Designing a minibinder against a group-specific protein from Bacillaceae

Target, the group-specific protein (possibly one domain of it): MLNSLPKEVKISVTRSISSAFEKYMESIQWDEQTYAIDQFLAYWRTYAEENASWFRQLDDEIKRDPRFHEELAEKINDVIEKILNEPPTEQEIRTLNELIGRLGVDDIDYTCKMEAKYHIRRLTEQETGRRSQNGKQ

Starting binder: DEEEEAEEALEAAEKAMEKFKEKEEEIKKLEKDGGGSSAELKRLLRAVRRAAAVAYLFKLFVYDSSSQ

Modelled complex:
Amino acid sequence: MLNSLPKEVKISVTRSISSAFEKYMESIQWDEQTYAIDQFLAYWRTYAEENASWFRQLDDEIKRDPRFHEELAEKINDVIEKILNEPPTEQEIRTLNELIGRLGVDDIDYTCKMEAKYHIRRLTEQETGRRSQNGKQ
Amino acid sequence: DEEEEAEEALEAAEKAMEKFKEKEEEIKKLEKDGGGSSAELKRLLRAVRRAAAVAYLFKLFVYDSSSQ
């Protein structure tokens, strides 16, 4: 069912999952206690409707087929597992440690590349905001 | 018939989702309270989430495909 779709569609499915997961996790500040599978799946469904042509092009009969749901669920779980198991690079670790040191914040607990990159963006924005706000005052 | 079978499948999926959501929250509480091994609790969360995804996708695609 999902596996019989064109390669381009399967790649787009994977990208929709990873993009939605990144945006959802950012919206909950990577707080695992806040994460709920039903909340993520609803977020991803909305994301796919708005952003993924494959979702709008699928026949309703395919979307209602339990075999499609099973294959899609497996794909979603596999993509998320790959994301959570990919370690940050040495450069990403070094960049994050330097930001932590410069800002004087407590050490940050992260386990994967996507989480590390979220913190790099967050602390970089915090550092830029501090410079604007403090202005040598 | 096919309509009756679809309605029964939907009810079963909703029931399964409620059970999985309750289990997910239970495991998250145990992990927060420091009960048991964190690695083991994370594996249990993944298993519950994997099982729940099938039921939840069924609901999202069947219910949210409104006739409007």
């Amino acid at each position: 069912m999902l596996n019989s779709l064109p390669k381009e569609v399967k790649i787009s499915v994977t990208r929709s999952i990873s993009s939605a997961f990144e945006k959802y996790m950012e919206s909950i500040q990577w707080d695992e206690q806040t994460y709920a599978i039903d909340q993520f799946l609803a977020y991803w469904r909305t994301y796919a409707e708005e952003n993924a042509s494959w979702f709008r092009q699928l026949d309703d009969e395919i979307k209602r087929d339990p075999r499609f749901h099973e294959e899609l669920a497996e794909k979603i779980n596999d993509v998320i597992e790959k994301i959570l198991n990919e370690p940050p690079t040495e450069q990403e670790i070094r960049t994050l440690n330097e930001l932590i040191g410069r800002l004087g914040v407590d050490d940050i607990d992260y386990t994967c590349k996507m989480e590390a990159k979220y913190h790099i963006r967050r602390l970089t924005e915090q550092e830029t905001g501090r410079r604007s706000q403090n202005g040598k005052q | 018939d096919e309509e009756e079978e679809a309605e029964e499948a939907l009810e079963a999926a909703e029931k399964a989702m409620e059970k999985f959501k309750e289990k997910e929250e239970e495991i998250k509480k145990l992990e927060k309270d420091g009960g048991g091994s964190s690695a083991e609790l994370k594996r249990l969360l993944r298993a519950v989430r994997r099982a729940a995804a099938v039921a939840y996708l069924f609901k999202l695609f069947v219910y949210d495909s409104s006739s409007q």

All structures and binding effects here are computational estimates that only experiments could confirm.

1. What does Arg49→Lys/Leu57→Phe/Leu60→Phe/Phe61→Val do to the starting binder? It is predicted to diminish binding sharply, so the start remains the parent, meaning the best design so far. In the parent's second helix, Leu57 and Phe61 share a patch formed by the target's Trp44, His69 and Leu72, while Arg49 lies against target Tyr35 and Ile37, and Leu60 against target Arg45. The variant cannot be placed reliably. Reshaping neighboring hydrophobic side chains may spoil their fit.

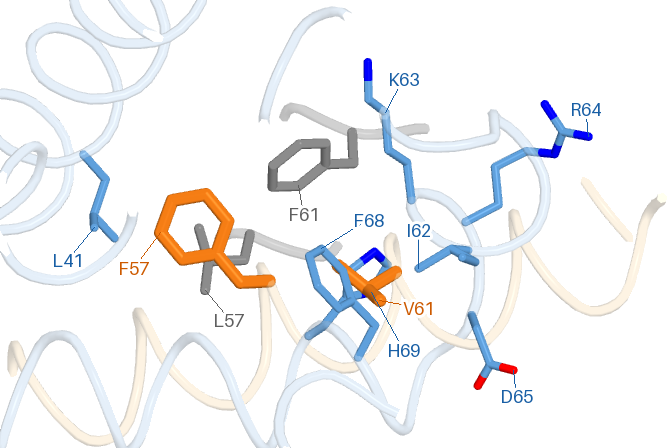
Leu57→Phe and Phe61→Val overlaid on the parent's pose near target Leu41, Lys63 and His69, with old side chains gray, new ones orange and target residues blue. Only one of the repeated predictions is pictured each time, with dashes for its possible hydrogen bonds; a bond that most other predictions lack is treated as absent in the text.

2. How does Arg49→His/Arg50→Glu/Ala53→Arg/Phe61→Leu compare? It underperforms in silico and is dropped. No dependable pose emerges. The parent's small Ala53 sits against target Ala73, where arginine may be hard to accommodate, and leucine may fill less of the space Phe61 occupies between target Trp44 and Phe55.

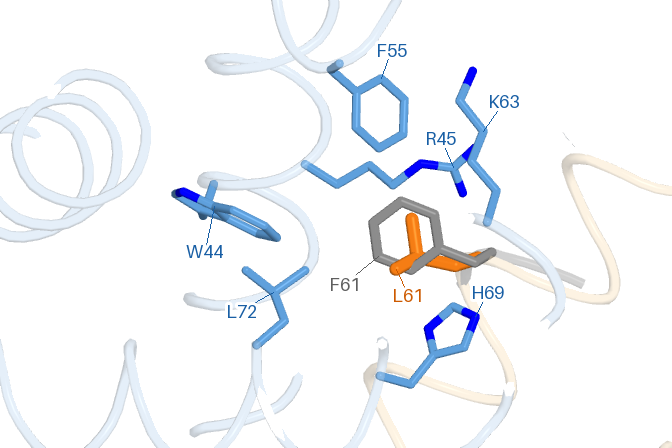
Phe61→Leu with target Trp44, Phe55, His69 and Leu72.

3. What happens with Ala53→Thr/Val54→Lys/Phe58→Asp? The variant is predicted to bind far better and becomes the parent. Where alanine met only target Ala73, Thr53 also reaches Leu41, Ile76 and Asn77, hydrogen-bonding to the asparagine. Lys54 extends valine's contact with target Glu70 to His69 and Ala73, and Asp58 hydrogen-bonds to the His69 that phenylalanine merely rested against. Polar groups seem to suit this border of the hydrophobic patch, though the mutations share the credit.

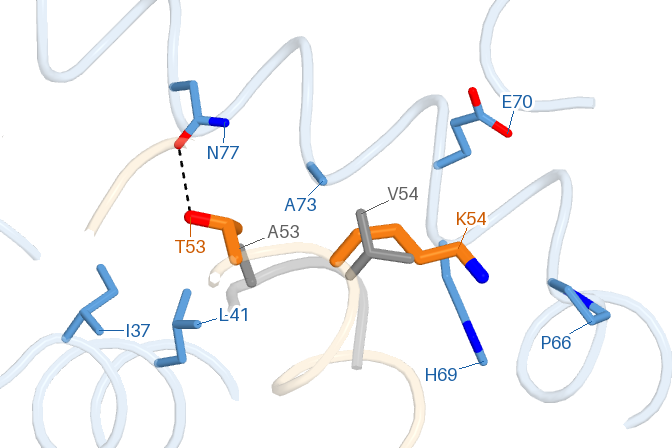
Ala53→Thr and Val54→Lys with target His69, Glu70, Ala73 and Asn77.

4. Does Ala6→Leu/Arg49→Asn/Arg50→Lys help or hurt? It is predicted to diminish binding greatly and is set aside. In the parent, Ala6 has no lasting contact, Arg49 forms a salt bridge with target Glu32 and a hydrogen bond to the Tyr35 backbone, and Arg50 lies against target Asn77. The variant has no trustworthy pose, perhaps because this parent relies on arginine's reach.

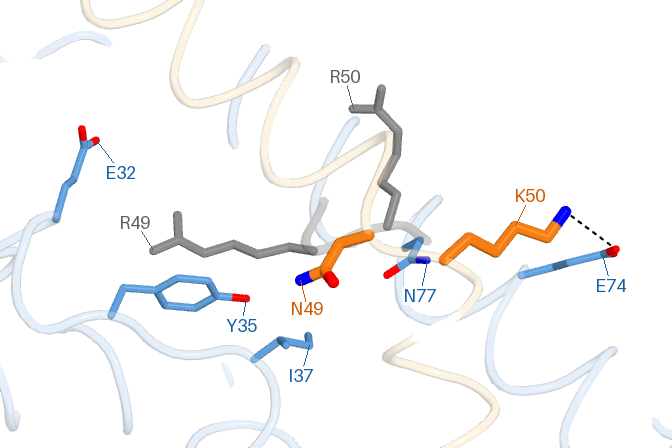
Arg49→Asn and Arg50→Lys with target Glu32, Tyr35, Ile37 and Asn77.

5. And Arg49→Asn/Arg50→Lys/Ser65→Leu? This variant underperforms badly in silico, leaving the parent unchanged. Binder Ser65 rests against target Arg64, but what leucine does there is unclear because the placement is again uncertain. The pair of mutations shared with variant 4 is the likelier problem in this parent.

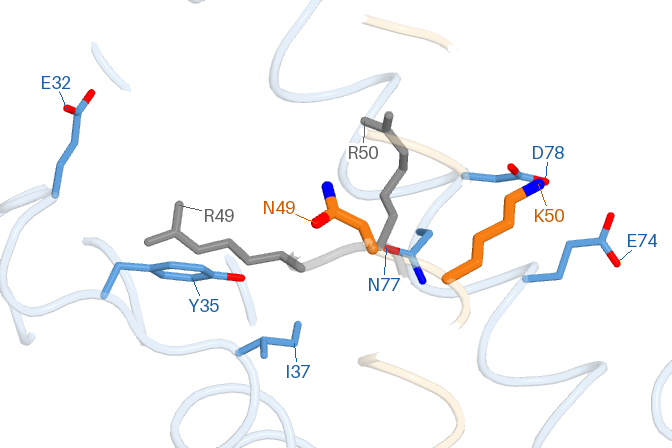
Arg50→Lys and Arg49→Asn with target Glu32, Tyr35, Asn77 and Asp78.

6. What follows from Lys32→Ala/Arg49→Ala/Ser66→Leu? The variant is predicted to bind much worse and is not kept. Ala49 gives up arginine's links to target Glu32, Tyr35 and Ile37 and only grazes Asn77. Ala32 loses lysine's contact with target Gln33, and Leu66 loses serine's faint touch on target Arg64. The alanines probably leave the target's loop around Gln33 with too little support.

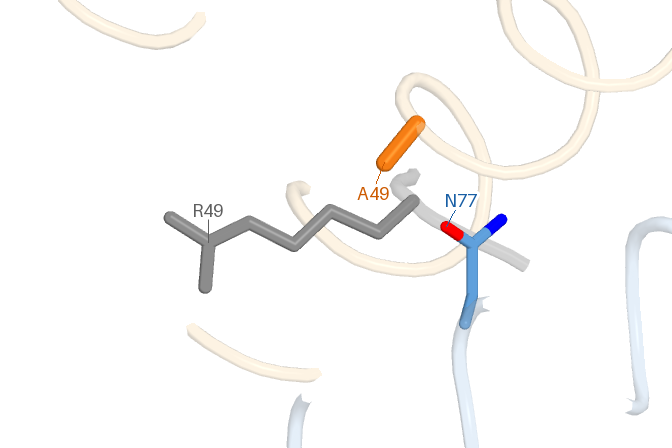
Arg49→Ala near target Asn77, with the parent overlaid on the variant's pose.

7. How does Glu24→Lys/Leu45→Phe/Arg49→His/Leu60→Met fare? It underperforms in silico, so the parent stays. Lys24 trades a hydrogen bond to the target's Ile37 backbone for bonds to the backbone of Glu32, Gln33 and Tyr35. Phe45 reaches target Asn77, Ile80 and Glu81, where leucine only brushed Glu32. His49 keeps target Tyr35 and Ile37 but loses the Glu32 salt bridge, and Met60 loses target Ala42. The binder shifts, and its Lys21 parts from target Asp38, so the new contacts may not repay the lost charge pairs.

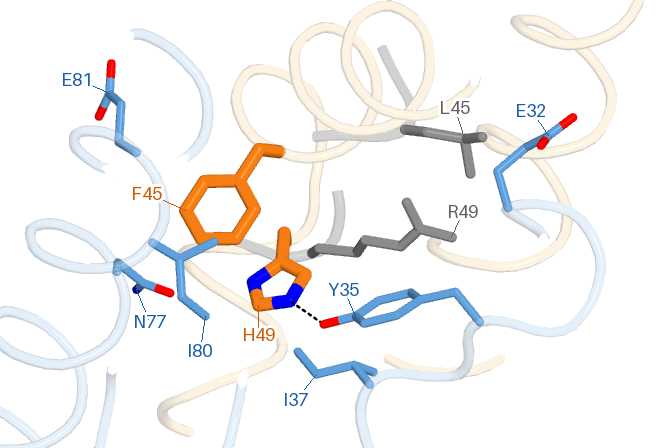
Arg49→His and Leu45→Phe with target Glu32, Tyr35, Ile80 and Glu81.

8. What is the effect of Glu2→Ile/Ala6→Leu/Tyr56→Ala? It is predicted to boost binding, and this variant becomes the parent. Position 2 stays clear of the target, while Leu6 in the first helix gains contacts with target Arg64 and Pro66. Tyrosine at 56 covered target Ile37, Asp38 and Leu41, whereas alanine touches only Asp38, which binder Met17 now also reaches. Removing the ring may let the helices settle more comfortably, although Leu6 could equally explain the gain.

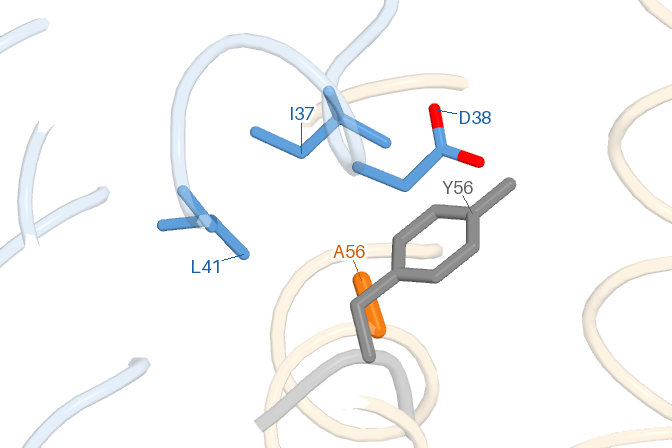
Tyr56→Ala with target Ile37, Asp38 and Leu41.

9. Where does Glu31→Asp/Arg46→Lys/Arg50→Tyr/Phe61→Tyr lead? The variant is predicted to bind far worse and is discarded, even though the mutations are mostly conservative. The shorter Asp31 loses a hydrogen bond to target Gln33, Lys46 loses target Glu32 and Leu84, and Tyr50 gives up target Asn77 and the Glu81 salt bridge for Ala73 and Glu74. Tyr61 no longer reaches target Trp44 or Phe55, possibly because its hydroxyl is costly to bury.

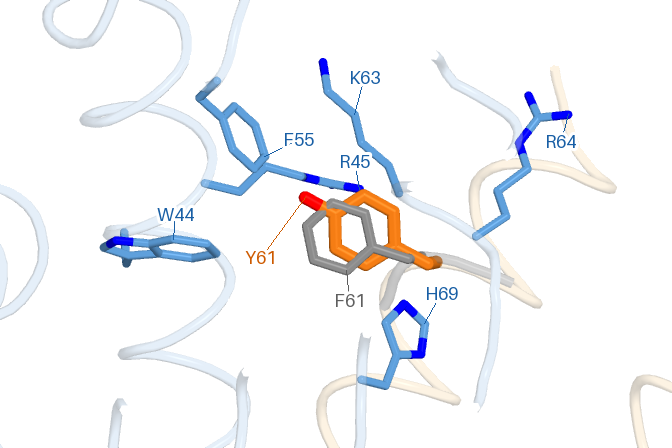
Phe61→Tyr with target Trp44, Phe55, Arg64 and His69.

10. What does Arg49→Asn/Arg50→Lys/Ser65→Leu do in the current parent? Predicted binding is about unchanged, and the parent is retained. Asn49 loses target Glu32 but lies against Tyr35 and Ile37, hydrogen-bonding to the Ile37 backbone. Lys50 preserves the parent's salt bridge to target Glu81, and Leu65 adds target Lys63 to its Arg64 contact. These same mutations were very costly in variant 5, so their effect depends on the changes at binder positions 2, 6 and 56. Leu6 alone did not rescue the pair at 49 and 50 in variant 4.

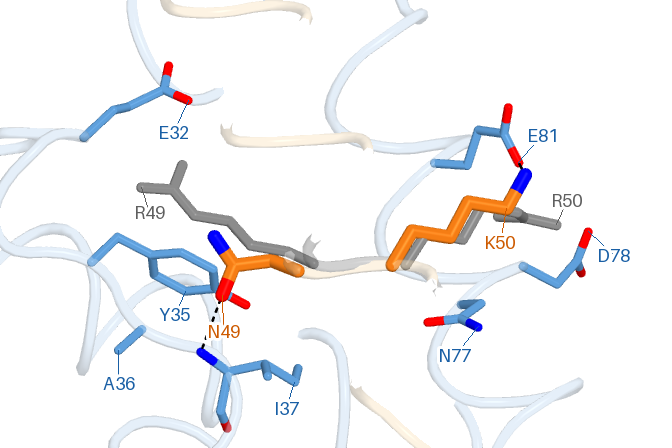
Arg49→Asn and Arg50→Lys with target Tyr35, Ile37, Asn77 and Glu81.

11. How does the binder respond to Lys28→Gln/Leu57→Ser/Val62→Asp? It underperforms severely in silico, and the mutations are dropped. The parent's Leu57 nestles among target Leu41, His69, Leu72, Ala73 and Ile76, while Lys28 holds target Gln33 and Val62 is peripheral. No convincing complex is found. A small, polar serine would probably leave that hydrophobic hollow unfilled.

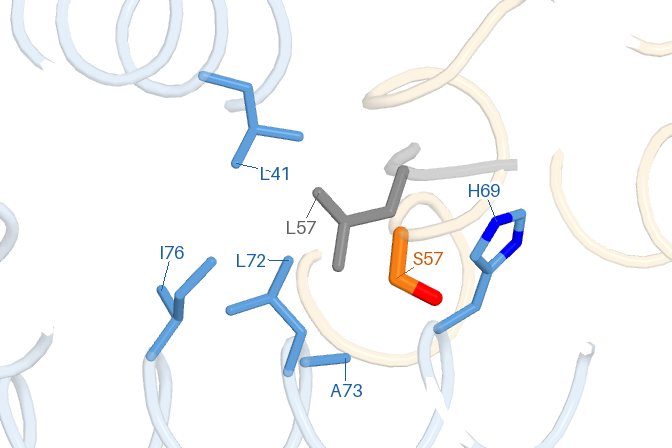
Leu57→Ser with target Leu41, His69, Leu72, Ala73 and Ile76.

12. What about Ile2→Lys/Ala56→Val/Leu60→Asp? The combination is predicted to diminish binding steeply and is not adopted. Position 2 remains away from the interface, and Val56 adds a contact with target Leu41. Asp60 loses leucine's packing against target Leu41, Ala42 and Arg45, and only its backbone hydrogen-bonds to Arg45. This spot appears to need a nonpolar side chain despite the nearby positive charge.

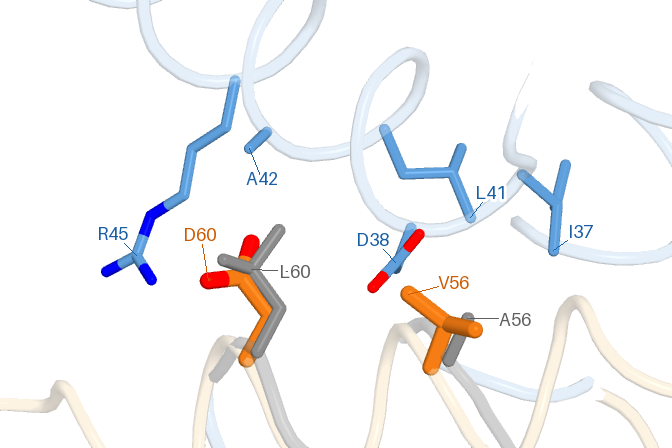
Leu60→Asp and Ala56→Val with target Asp38, Leu41, Ala42 and Arg45.

13. Is Ile2→Tyr/Lys28→Leu/Leu57→Gln a gain or a loss? The variant is predicted to bind much worse, so the parent stands. Its pose is unresolved. Glutamine at 57 is near leucine's size but would bring a polar amide among target Leu41, Leu72 and Ile76. As in variant 11, the parent's Lys28 contact with target Gln33 is also disturbed, so position 57 cannot take all the blame.

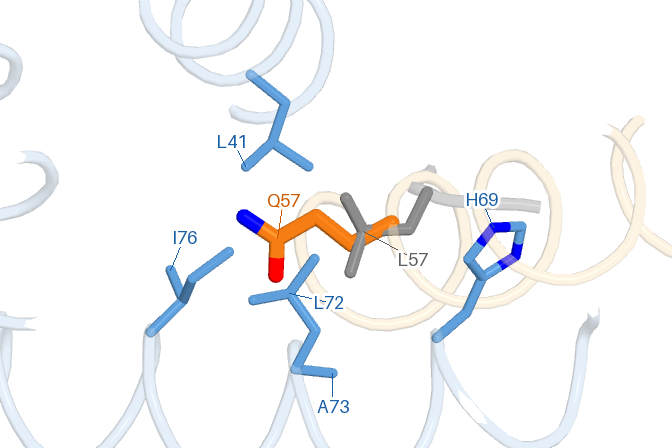
Leu57→Gln overlaid on the parent's pose, with target Leu41, Leu72 and Ile76.

14. What comes of Lys42→Met/Leu45→Tyr/Arg50→Pro/Leu60→Met? The variant underperforms heavily in silico and is abandoned. It yields no reliable binding geometry. The mutations remove the charges with which binder Lys42 and Arg50 pair with target Asp109 and Glu81. Proline, which lacks a backbone NH, may also distort the helix that carries most of the interface.

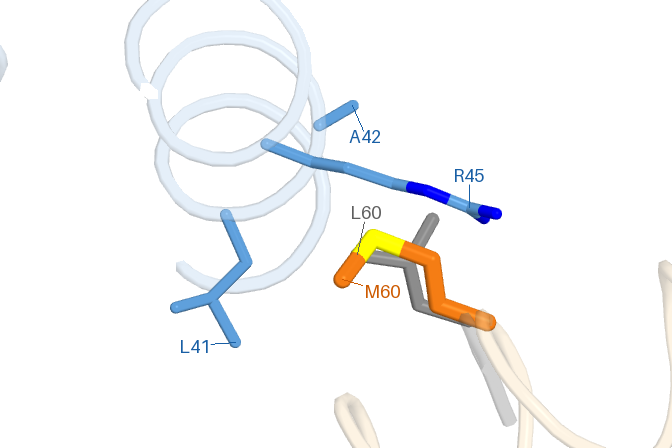
Leu60→Met with target Leu41, Ala42 and Arg45.

15. How does Leu6→Ile/Lys21→Arg/Lys28→Arg/Ala56→Leu perform? It is predicted to bind far worse and is not carried forward. Ile6 loses target Arg64 and Pro66, Arg21 loses the salt bridge to target Asp38, and Arg28 loses target Gln33. Leu56 meanwhile spreads across target Ile37, Asp38 and Leu41, as tyrosine once did. Bulk here may hold the first helix away from the target, though that helix's own mutations could also be responsible.

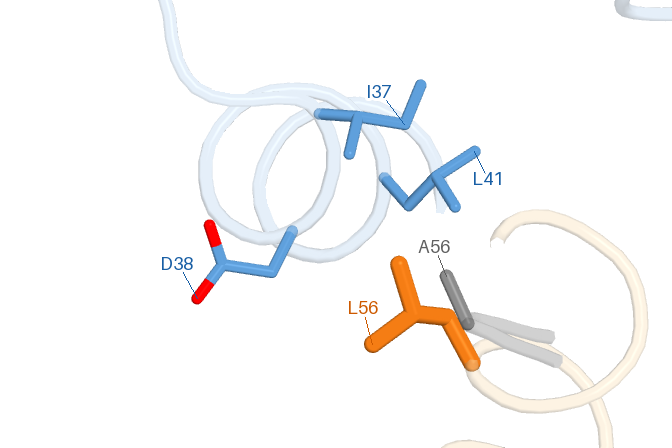
Ala56→Leu with target Ile37, Asp38 and Leu41.

16. What does Arg49→Ala/Asp58→Glu/Leu60→Met bring? It is predicted to diminish binding strongly, and the parent is kept. The variant's position on the target is uncertain. Alanine cannot replace Arg49's bonds to target Glu32 and Tyr35, echoing variant 6. The longer Glu58 may also misplace the carboxylate that hydrogen-bonds to target His69.

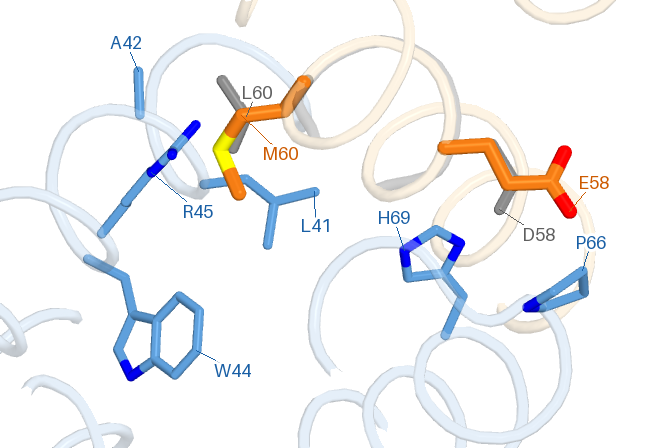
Leu60→Met and Asp58→Glu with target Leu41, Arg45 and His69.

17. Does Lys21→Glu/Glu31→Arg/Phe61→Met make a difference? It performs about level with the parent in silico and does not replace it. Glu21 turns the salt bridge with target Asp38 into a meeting of like charges, and Arg31 only brushes target Gln33, where glutamate made a hydrogen bond. Met61 keeps target Phe55, Lys63 and His69 but loses Trp44 and Arg45. The contacts do not explain why these losses cost so little.

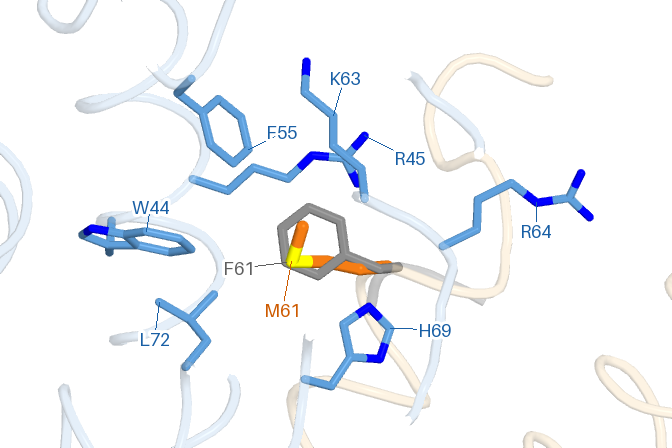
Phe61→Met with target Trp44, Phe55, Lys63 and His69.

18. How does Asp1→Ser/Leu41→Glu/Arg49→Asn/Arg50→Lys turn out? It outperforms the parent in silico and takes its place. Position 1 stays off the target, but binder Glu41 packs against and hydrogen-bonds to target Gln33, where leucine had no lasting contact. Asn49 again exchanges target Glu32 for the Ile37 backbone, and Lys50 keeps target Asn77 and Glu81. Since that pair was part of a neutral result in variant 10, Glu41 is a plausible source of the gain, though it is not tested alone.

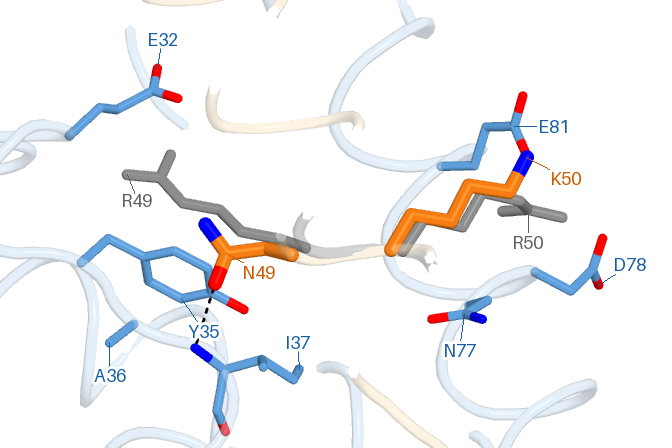
Arg49→Asn and Arg50→Lys with target Glu32, Ile37, Asn77 and Glu81.

19. What happens with Glu41→Leu/Thr53→Leu/Leu60→Met? The variant is predicted to bind much worse and is dropped. It has no credible pose. Leucine side chains cannot make the hydrogen bonds that binder Glu41 and Thr53 form with target Gln33 and Asn77. Leu53 may also be too large for the space between target Ile37, Ala73 and Ile76.

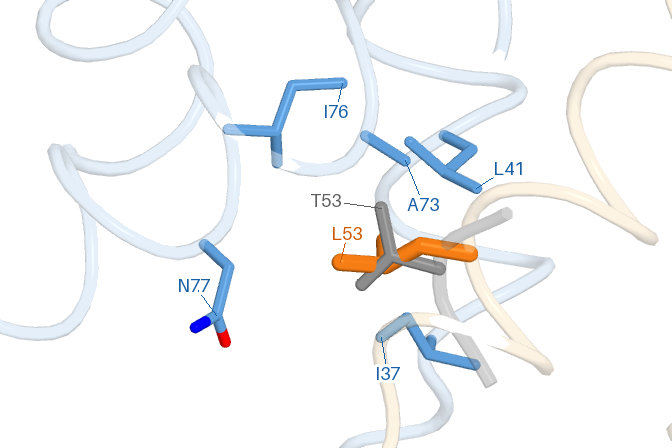
Thr53→Leu with target Ile37, Ala73, Ile76 and Asn77.

The best design overall is variant 18, which accumulates the mutations of variants 3, 8 and 18. It has a confidently modelled interface and is predicted to bind far better than the start.

Final binder: SIEEELEEALEAAEKAMEKFKEKEEEIKKLEKDGGGSSAEEKRLLRAVNKAATKAALDKLFVYDSSSQ

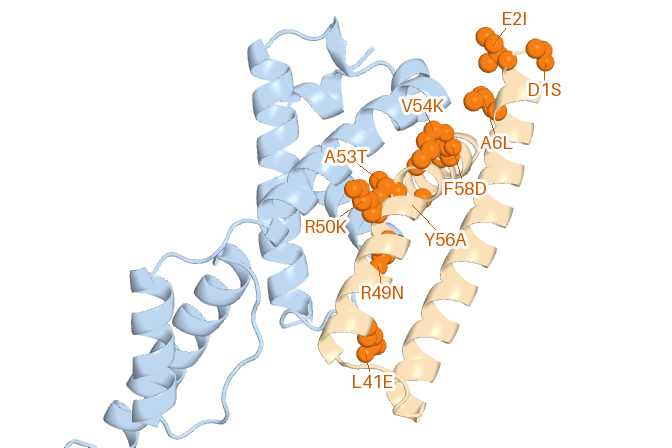
The whole final complex, with the target pale blue, the binder pale orange and side chains that differ from the start as orange spheres.

What does this target want from a binder? The predictions favor a hydrophobic center on the binder's second helix: Leu57 among target Leu41, Leu72 and Ile76, Leu60 against target Leu41 and Ala42, and Phe61 against target Trp44 and Phe55, with methionine apparently tolerated at 61. Beside that center, they favor a small Ala56, Thr53 bonding to target Asn77, Lys54 by target Glu70, and Asp58 bonding to target His69.

Farther out, the favored binder residues are mostly polar. Lys42, Arg46 and Lys50 pair with target Asp109, Glu32 and Glu81, and Asp64 with target Arg45. Glu41 and Lys28 hold target Gln33, and Asn49 bonds to the target's Ile37 backbone, though Asn49 and Lys50 suit only some parents. On the first helix, Leu6 adds packing against target Arg64 and Pro66, while Lys21's salt bridge to target Asp38 appears dispensable.

The predictions disfavor variants with polar residues at binder positions 57 or 60, bulk at 53 or 56, alanine at 49 or proline within the helix, and every variant carrying Met60 underperforms. Because mutations always come in groups, these preferences are inferences about individual positions.